# Changing a minibinder against ribosome hibernation promoting factor

The target was a bacterial ribosome hibernation promoting factor, a protein that helps keep ribosomes dormant under stress. The site lay mostly along one helix, with an adjoining loop and a few strand residues. The binder was a helical protein of 94 residues.

Target sequence: MNLQIQSHDFALTEGLRQHVETRLACALNHGQEVVTRIVVRLADVNGPRGGEDKSCSIEVRIKGAPALVVEDTQSDLYVAVDRASGRIGRTLDRYLARRREAAMPAASQQPSPAEERP

Starting binder: SDEAERVIERFFKKLGDRLFANFLRSLVKAIRTDPELARKQVAYLREYFVGKFPEKKDEIEKLIAELAKSMSGSPEERMKTFLEVMEKILKLID

Modelled complex:
Amino acid sequence: MNLQIQSHDFALTEGLRQHVETRLACALNHGQEVVTRIVVRLADVNGPRGGEDKSCSIEVRIKGAPALVVEDTQSDLYVAVDRASGRIGRTLDRYLARRREAAMPAASQQPSPAEERP
Amino acid sequence: SDEAERVIERFFKKLGDRLFANFLRSLVKAIRTDPELARKQVAYLREYFVGKFPEKKDEIEKLIAELAKSMSGSPEERMKTFLEVMEKILKLID
């Protein structure tokens, strides 16, 4: 499991890197054997839209399957990381459940795109 | 200290989880200097071990509760309890 963190328009602090690593360790705990790569994209999108524009995108690559992707935007980048990590964890859990069902008769074979629920 | 790092390395050798090893290093730093952050990270520690070893949930939760309670103590008390708890978890999952 390889983690790559990309930051846009700001320098990635050691504290933020460690926070991302912490949240992903817990969120992806059950998928350690199937997850091959994780790409986290952090951005400060302070355009004309104003202050709630810190984003965290998490892409989880799984061998032999489409990637899982979530994104969250908040006024605080740590909060964006927290919420995106929770969402990718739930998305992975749904993927693992569907994979388990696909090993059974009559299960759906088509993986779902990433979905989020608050 | 060197003892905390040795415990972290033992967890890495046992579990093969680099993200978790990095999390433990972050937790050790927080235990020393930021007990409010450490309390939050102890909740993540509980989540990790219960998720990984659900059959040992009751014992894990007892040990993690001891660690969480220690975050109200001195830095030395917090670190001592961390090391004791992590050693007990290593034996539990061995």

All the structures and binding effects below came from prediction, and none from lab measurements. Each design was compared with the parent sequence, meaning the best one up to that point.

## N22→L

Binder N22, on helix 2, only grazed the target's E21. The way I see it, N22→L was a predicted loss for binding. The model found no reliable placement for the binder. Leucine cannot hydrogen-bond through its side chain, so it was probably a poor neighbour for a carboxylate.

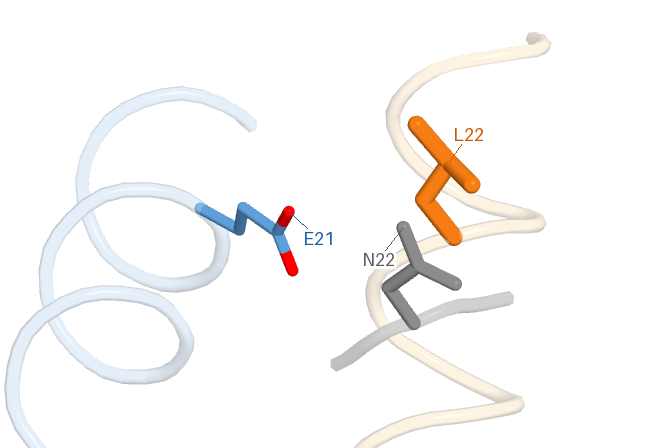
N22→L beside target E21, with the old side chain in gray, the new one in orange and the target in blue. Throughout, dashed lines are the polar contacts of just the one model drawn; only those that persist from model to model count as bonds in the text.

## L15→M + F20→K

Binder L15, on helix 1, brushed target Q32, and F20, on helix 2, brushed A25. This pair was predicted to bind more loosely, and its docking was uncertain. Putting a charge in place of a ring may have disturbed hydrophobic packing, but the two effects could not be separated.

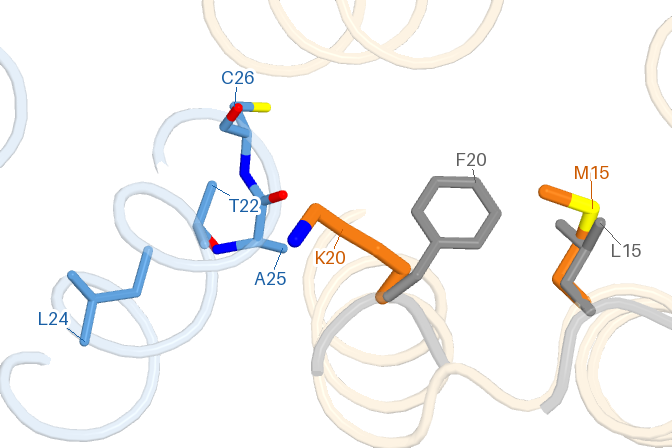
L15→M + F20→K laid onto the earlier pose, near target T22, L24, A25 and C26.

## D17→N

Binder D17 sat in a loop, resting against target Q32. Compared with the parent sequence, the binder carrying D17→N showed a gain in predicted affinity. N17 kept the packing and added a hydrogen bond to Q32, although binder L19 lost its contact with target E21. The likely advantage was that an amide can both donate and accept hydrogen bonds, whereas aspartate normally only accepts. D17→N was carried forward.

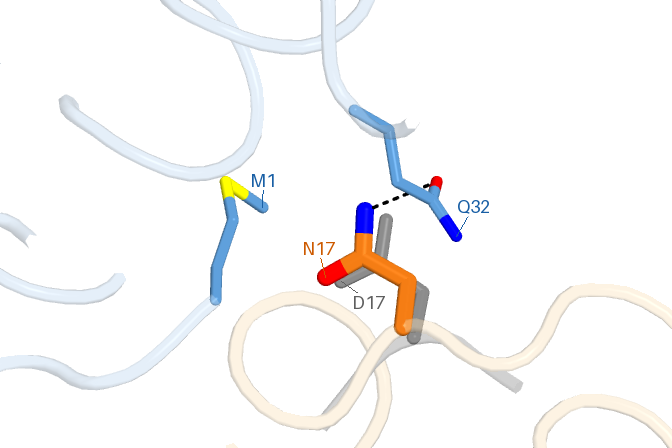
D17→N with target M1 and Q32.

## F20→I

Binder F20 had only a glancing contact with target A25. Modelled with the target, the F20→I variant looked like a much weaker binder and had no dependable pose. So small a contact hardly explains that. The ring may have supported the binder's own fold in a way that branched isoleucine could not.

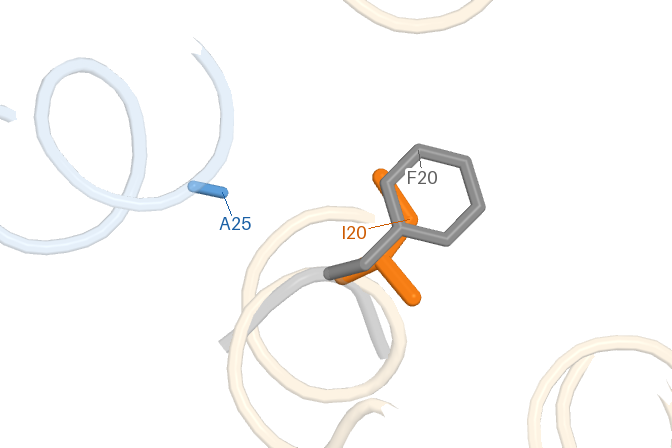
F20→I next to target A25.

## K29→E

Binder K29, on helix 2, had no persistent contact with the target. With the parent sequence as the baseline, K29→E lowered predicted affinity. The glutamate found no lasting partner either, so direct contacts gave no explanation. My guess is that negative charge was unwelcome near a helix carrying the target's E14 and E21.

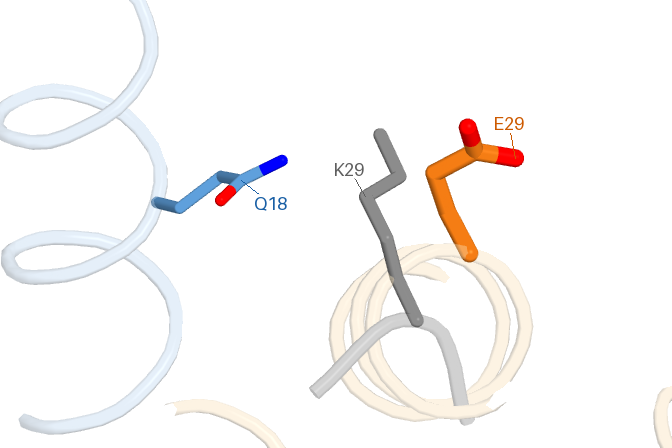
K29→E near target Q18.

## F23→L + Y44→L

Binder F23, on helix 2, lay against target T22, while Y44, on helix 3, covered T22 and R23. I read this pair as a large predicted loss for binding. No convincing complex emerged. Removing both rings may have left T22 poorly covered, though this design could not show which change mattered.

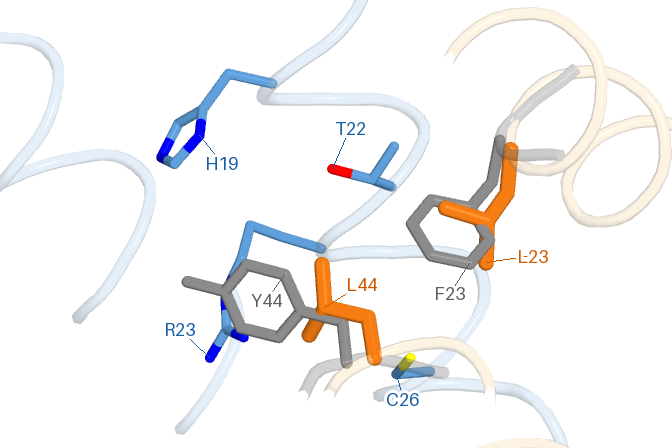
F23→L + Y44→L with target H19, T22, R23 and C26.

## Y44→W

Binder Y44 packed against target T22 and R23. With tryptophan there, the model expected far looser binding and could not place the binder reliably. The residue was still aromatic, but the wider indole may not have fitted, and the tyrosine hydroxyl was gone.

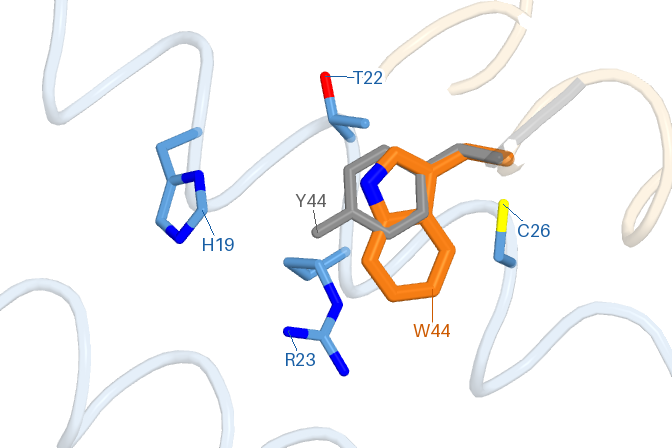
Y44→W facing target H19, T22, R23 and C26.

## F23→Y

Binder F23 made its contact with target T22. Relative to the parent sequence, F23→Y showed a steep loss of computed affinity, with no trustworthy pose. Tyrosine adds only a hydroxyl, so I suspect this spot lacked either the room or a partner for a polar tip.

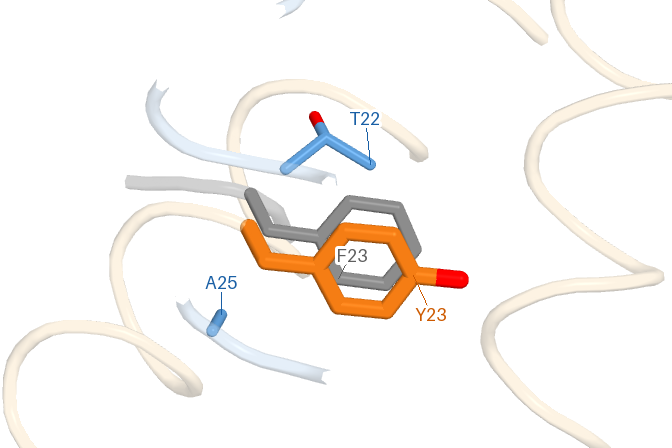
F23→Y beside target T22 and A25.

## Y44→L

This design replaced binder Y44, the ring over target T22 and R23, without another change. In the model, it appeared to be a far weaker binder, and its placement was unresolved. Y44→L alone was thus enough for a large loss, which left the effect of F23→L unknown. With both leucine and tryptophan faring badly, the site seemed to suit tyrosine's particular shape or polarity.

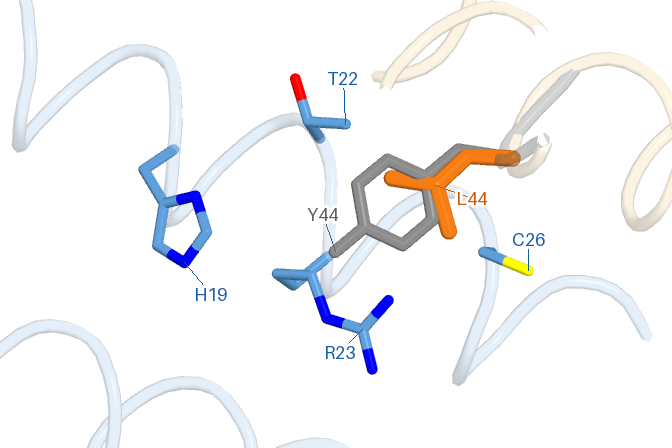
Y44→L alongside target H19, T22, R23 and C26.

## S26→D

Binder S26, on helix 2, nestled against target Q18. Against the parent sequence, S26→D sharply lowered predicted affinity, and the model settled on no clear pose. Aspartate is larger and charged, so it may have crowded Q18 or been repelled by the target's nearby E21.

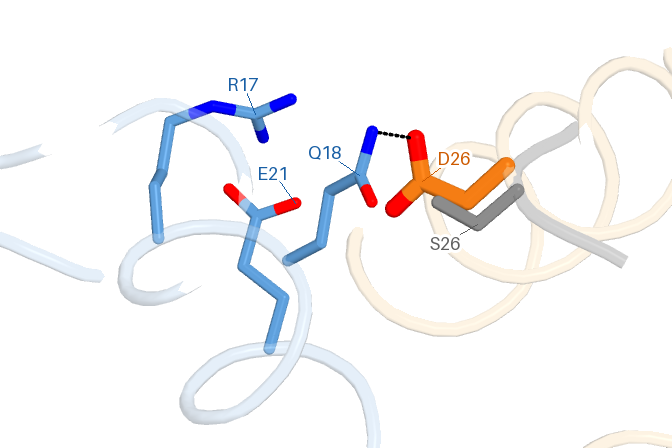
S26→D with target R17, Q18 and E21.

## L15→I + G51→H

Both positions made backbone hydrogen bonds, binder L15 to target Q32 and binder G51, on helix 3, to target H30. To my eye, the pair was a major predicted setback. The docking became unreliable. Backbone bonds need a close approach, which either a branched residue at 15 or a ring in place of glycine could have obstructed.

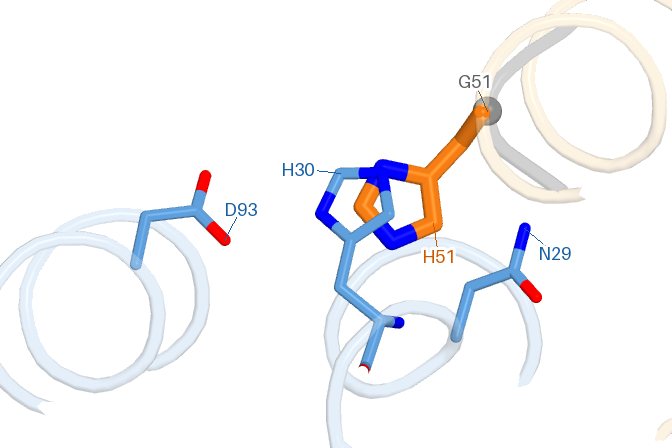
G51→H in the variant laid onto the earlier pose, with target N29, H30 and D93.

## Y48→F + E55→D

Binder Y48, on helix 3, packed against target N29 and shared a backbone hydrogen bond with it. Binder E55, in a loop, had no regular partner on the target. Together, these changes were predicted to bind more tightly.

F48 kept both N29 contacts and also lay against target A25 and C26, while D55 stayed clear of the target. Dropping the hydroxyl plausibly let the ring settle onto these small, fairly nonpolar residues. Neither change was tested alone, so that remained an inference, and both were carried forward.

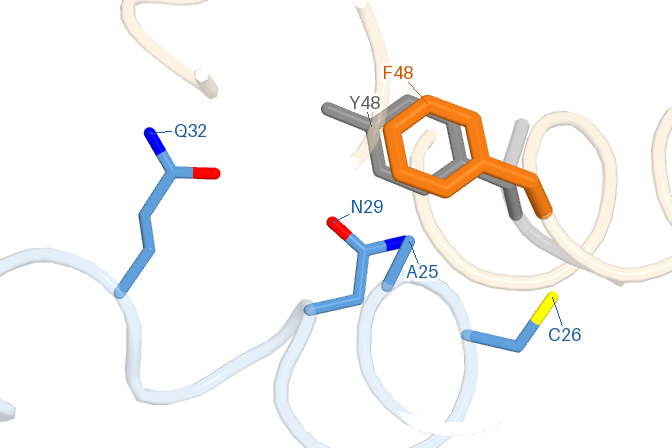
Y48→F with target A25, C26, N29 and Q32.

## F20→Y

Binder F20 still only skimmed target A25. Compared with the updated parent sequence, F20→Y showed a large drop in expected affinity, with no credible docking. Lysine (in a pair), isoleucine and tyrosine had now all fared poorly here. That would fit a snug, nonpolar space shaped for phenylalanine, though the target contacts did not establish it.

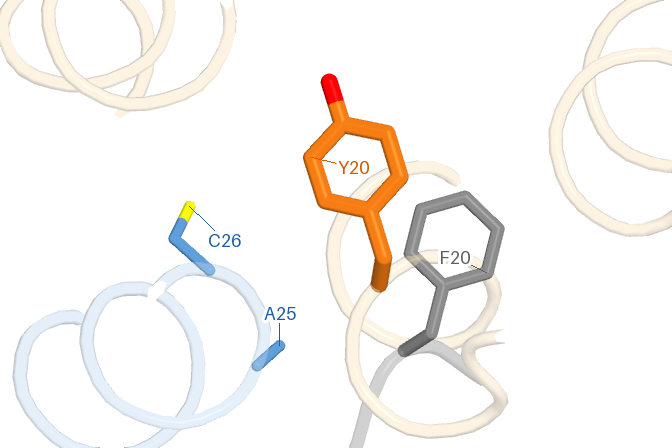
F20→Y near target A25 and C26.

## F23→M

Binder F23 was still packed against target T22. The modelled F23→M variant came out as a much stronger binder. M23 touched the same residue and added no new partner, so the contacts alone did not account for the gain. Flexible, nonpolar methionine may have fitted a tight space better than a rigid ring, which would also agree with the poor result for the larger tyrosine. F23→M was carried forward.

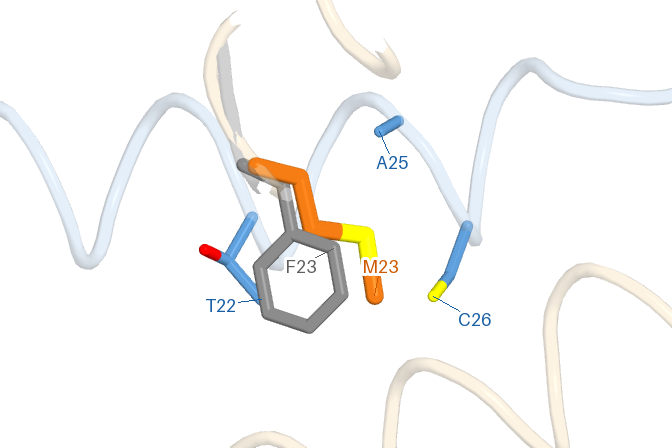
F23→M with target T22, A25 and C26.

## N22→R + Q41→T

In the new parent sequence, binder N22 packed against target E21 and hydrogen-bonded to it. Binder Q41, on helix 3, hydrogen-bonded to target T22. From that baseline, the pair greatly lowered predicted affinity.

R22 formed a salt bridge with E21, and binder E47 gained another with target R23, but T41 no longer held T22. Threonine was probably too short to span the gap, and the new charge pairs did not rescue the design.

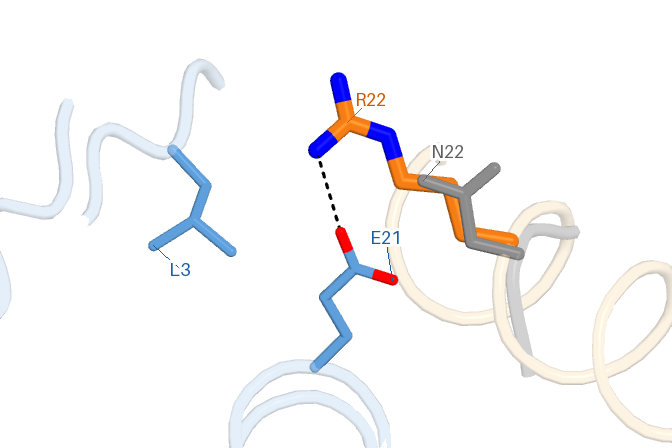
N22→R beside target L3 and E21.

## A30→S + G51→N

Binder A30, on helix 2, had no consistent target contact, while G51 made its backbone hydrogen bond to target H30. As I read the prediction, this pair was a heavy loss for binding.

S30 remained out of contact, and N51 lost the backbone bond, only grazing target N29 and H30. Binder S26 did gain a hydrogen bond to target Q18. A side chain at 51 may have blocked the close approach that glycine allowed, though A30→S could also have contributed.

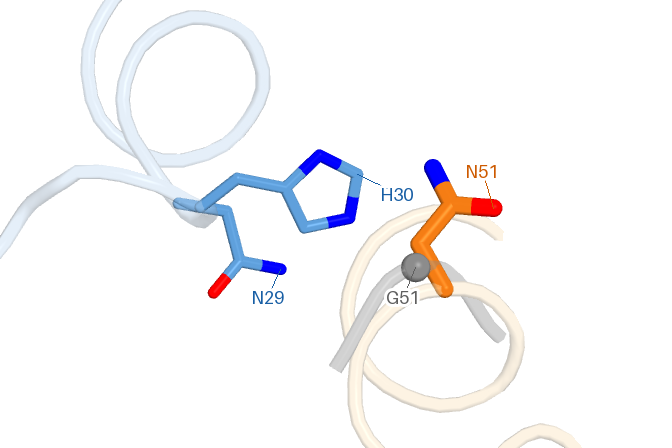
G51→N next to target N29 and H30.

## N22→R

Binder N22, which packed on and hydrogen-bonded to target E21, was changed alone this time. The variant was predicted to hold the target more loosely. R22 again made the salt bridge with E21, and binder Y44 picked up a contact with target H19.

An exposed salt bridge on a long, mobile side chain may have been worth less than asparagine's compact contact. The drop was smaller than with N22→R + Q41→T, suggesting that losing Q41 had added to that penalty.

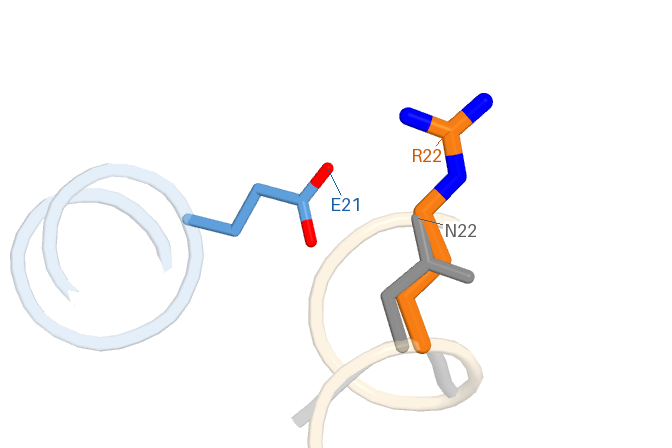
N22→R with target E21.

## N22→F + F48→W

Binder N22 engaged target E21, and F48 had its packing and backbone hydrogen bond with target N29. Next to the parent sequence, the binder with both changes showed a large loss of predicted affinity.

F22 packed against target L3 and E21 but gave up the hydrogen bond. W48 covered A25, C26 and N29, kept its backbone bond, and added hydrogen bonds to N29 and the backbone of A25. Binder M23 also reached A25. However, binder L15 lost its backbone bond to target Q32, and L19 came off target L3. The larger rings may have shifted the binder, gaining local contacts at the expense of others, though neither could be blamed alone.

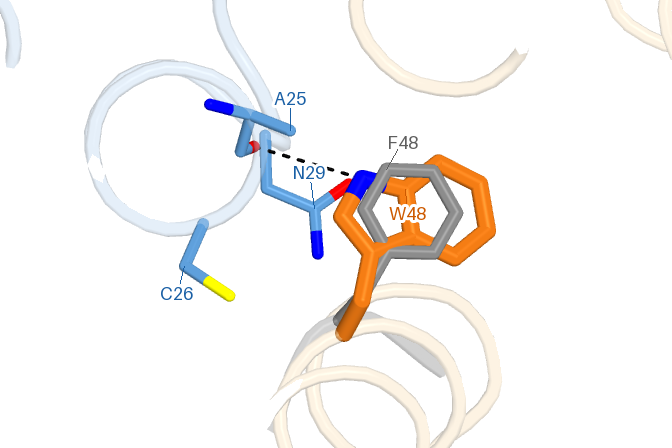
F48→W against target A25, C26 and N29.

## What this target wants from a binder

The best design carried D17→N + F23→M + Y48→F + E55→D. It was predicted to bind far better than the starting binder, with a confidently modelled interface.

Final binder: SDEAERVIERFFKKLGNRLFANMLRSLVKAIRTDPELARKQVAYLREFFVGKFPDKKDEIEKLIAELAKSMSGSPEERMKTFLEVMEKILKLID

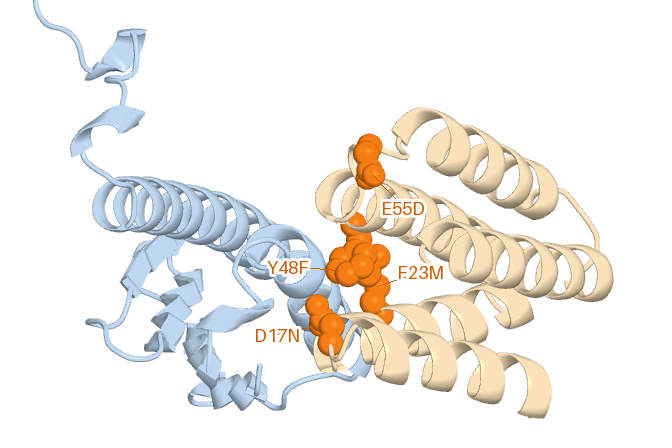
The whole final complex, with the target in pale blue, the binder in pale orange and the side chains that differ from the start as orange spheres.

Along the target's helix, the predictions favored closely fitted side chains: flexible methionine at binder position 23 against T22, tyrosine at 44 over T22 and R23, and phenylalanine at 48 against N29, the last supported only by paired changes. Binder L19 packed on target L3, L24 and A25, and E47 on C26, though neither was varied. Phenylalanine was preferred at binder position 20 despite its minimal target contact.

At the polar positions, the model favored neutral amides, with binder N17 bonding to target Q32, N22 to E21 and probably Q41 to T22. Small serine suited position 26, against Q18. Lysine suited 29, where the final model showed a salt bridge to target E14, a possible explanation for the K29→E result. Binder L15 and G16 made backbone bonds to target Q32, and K52 bonded to it as well. Glycine looked safest at 51, preserving the backbone bond to target H30.

The predictions argued against acidic residues at binder positions 17, 26 and 29, tyrosine at 20 or 23, and larger residues at 22, whether greasy or charged. They also disfavored swapping Y44 for leucine or tryptophan. Extra contacts were a poor guide by themselves, since several designs gained salt bridges or hydrogen bonds and were still predicted to bind more weakly.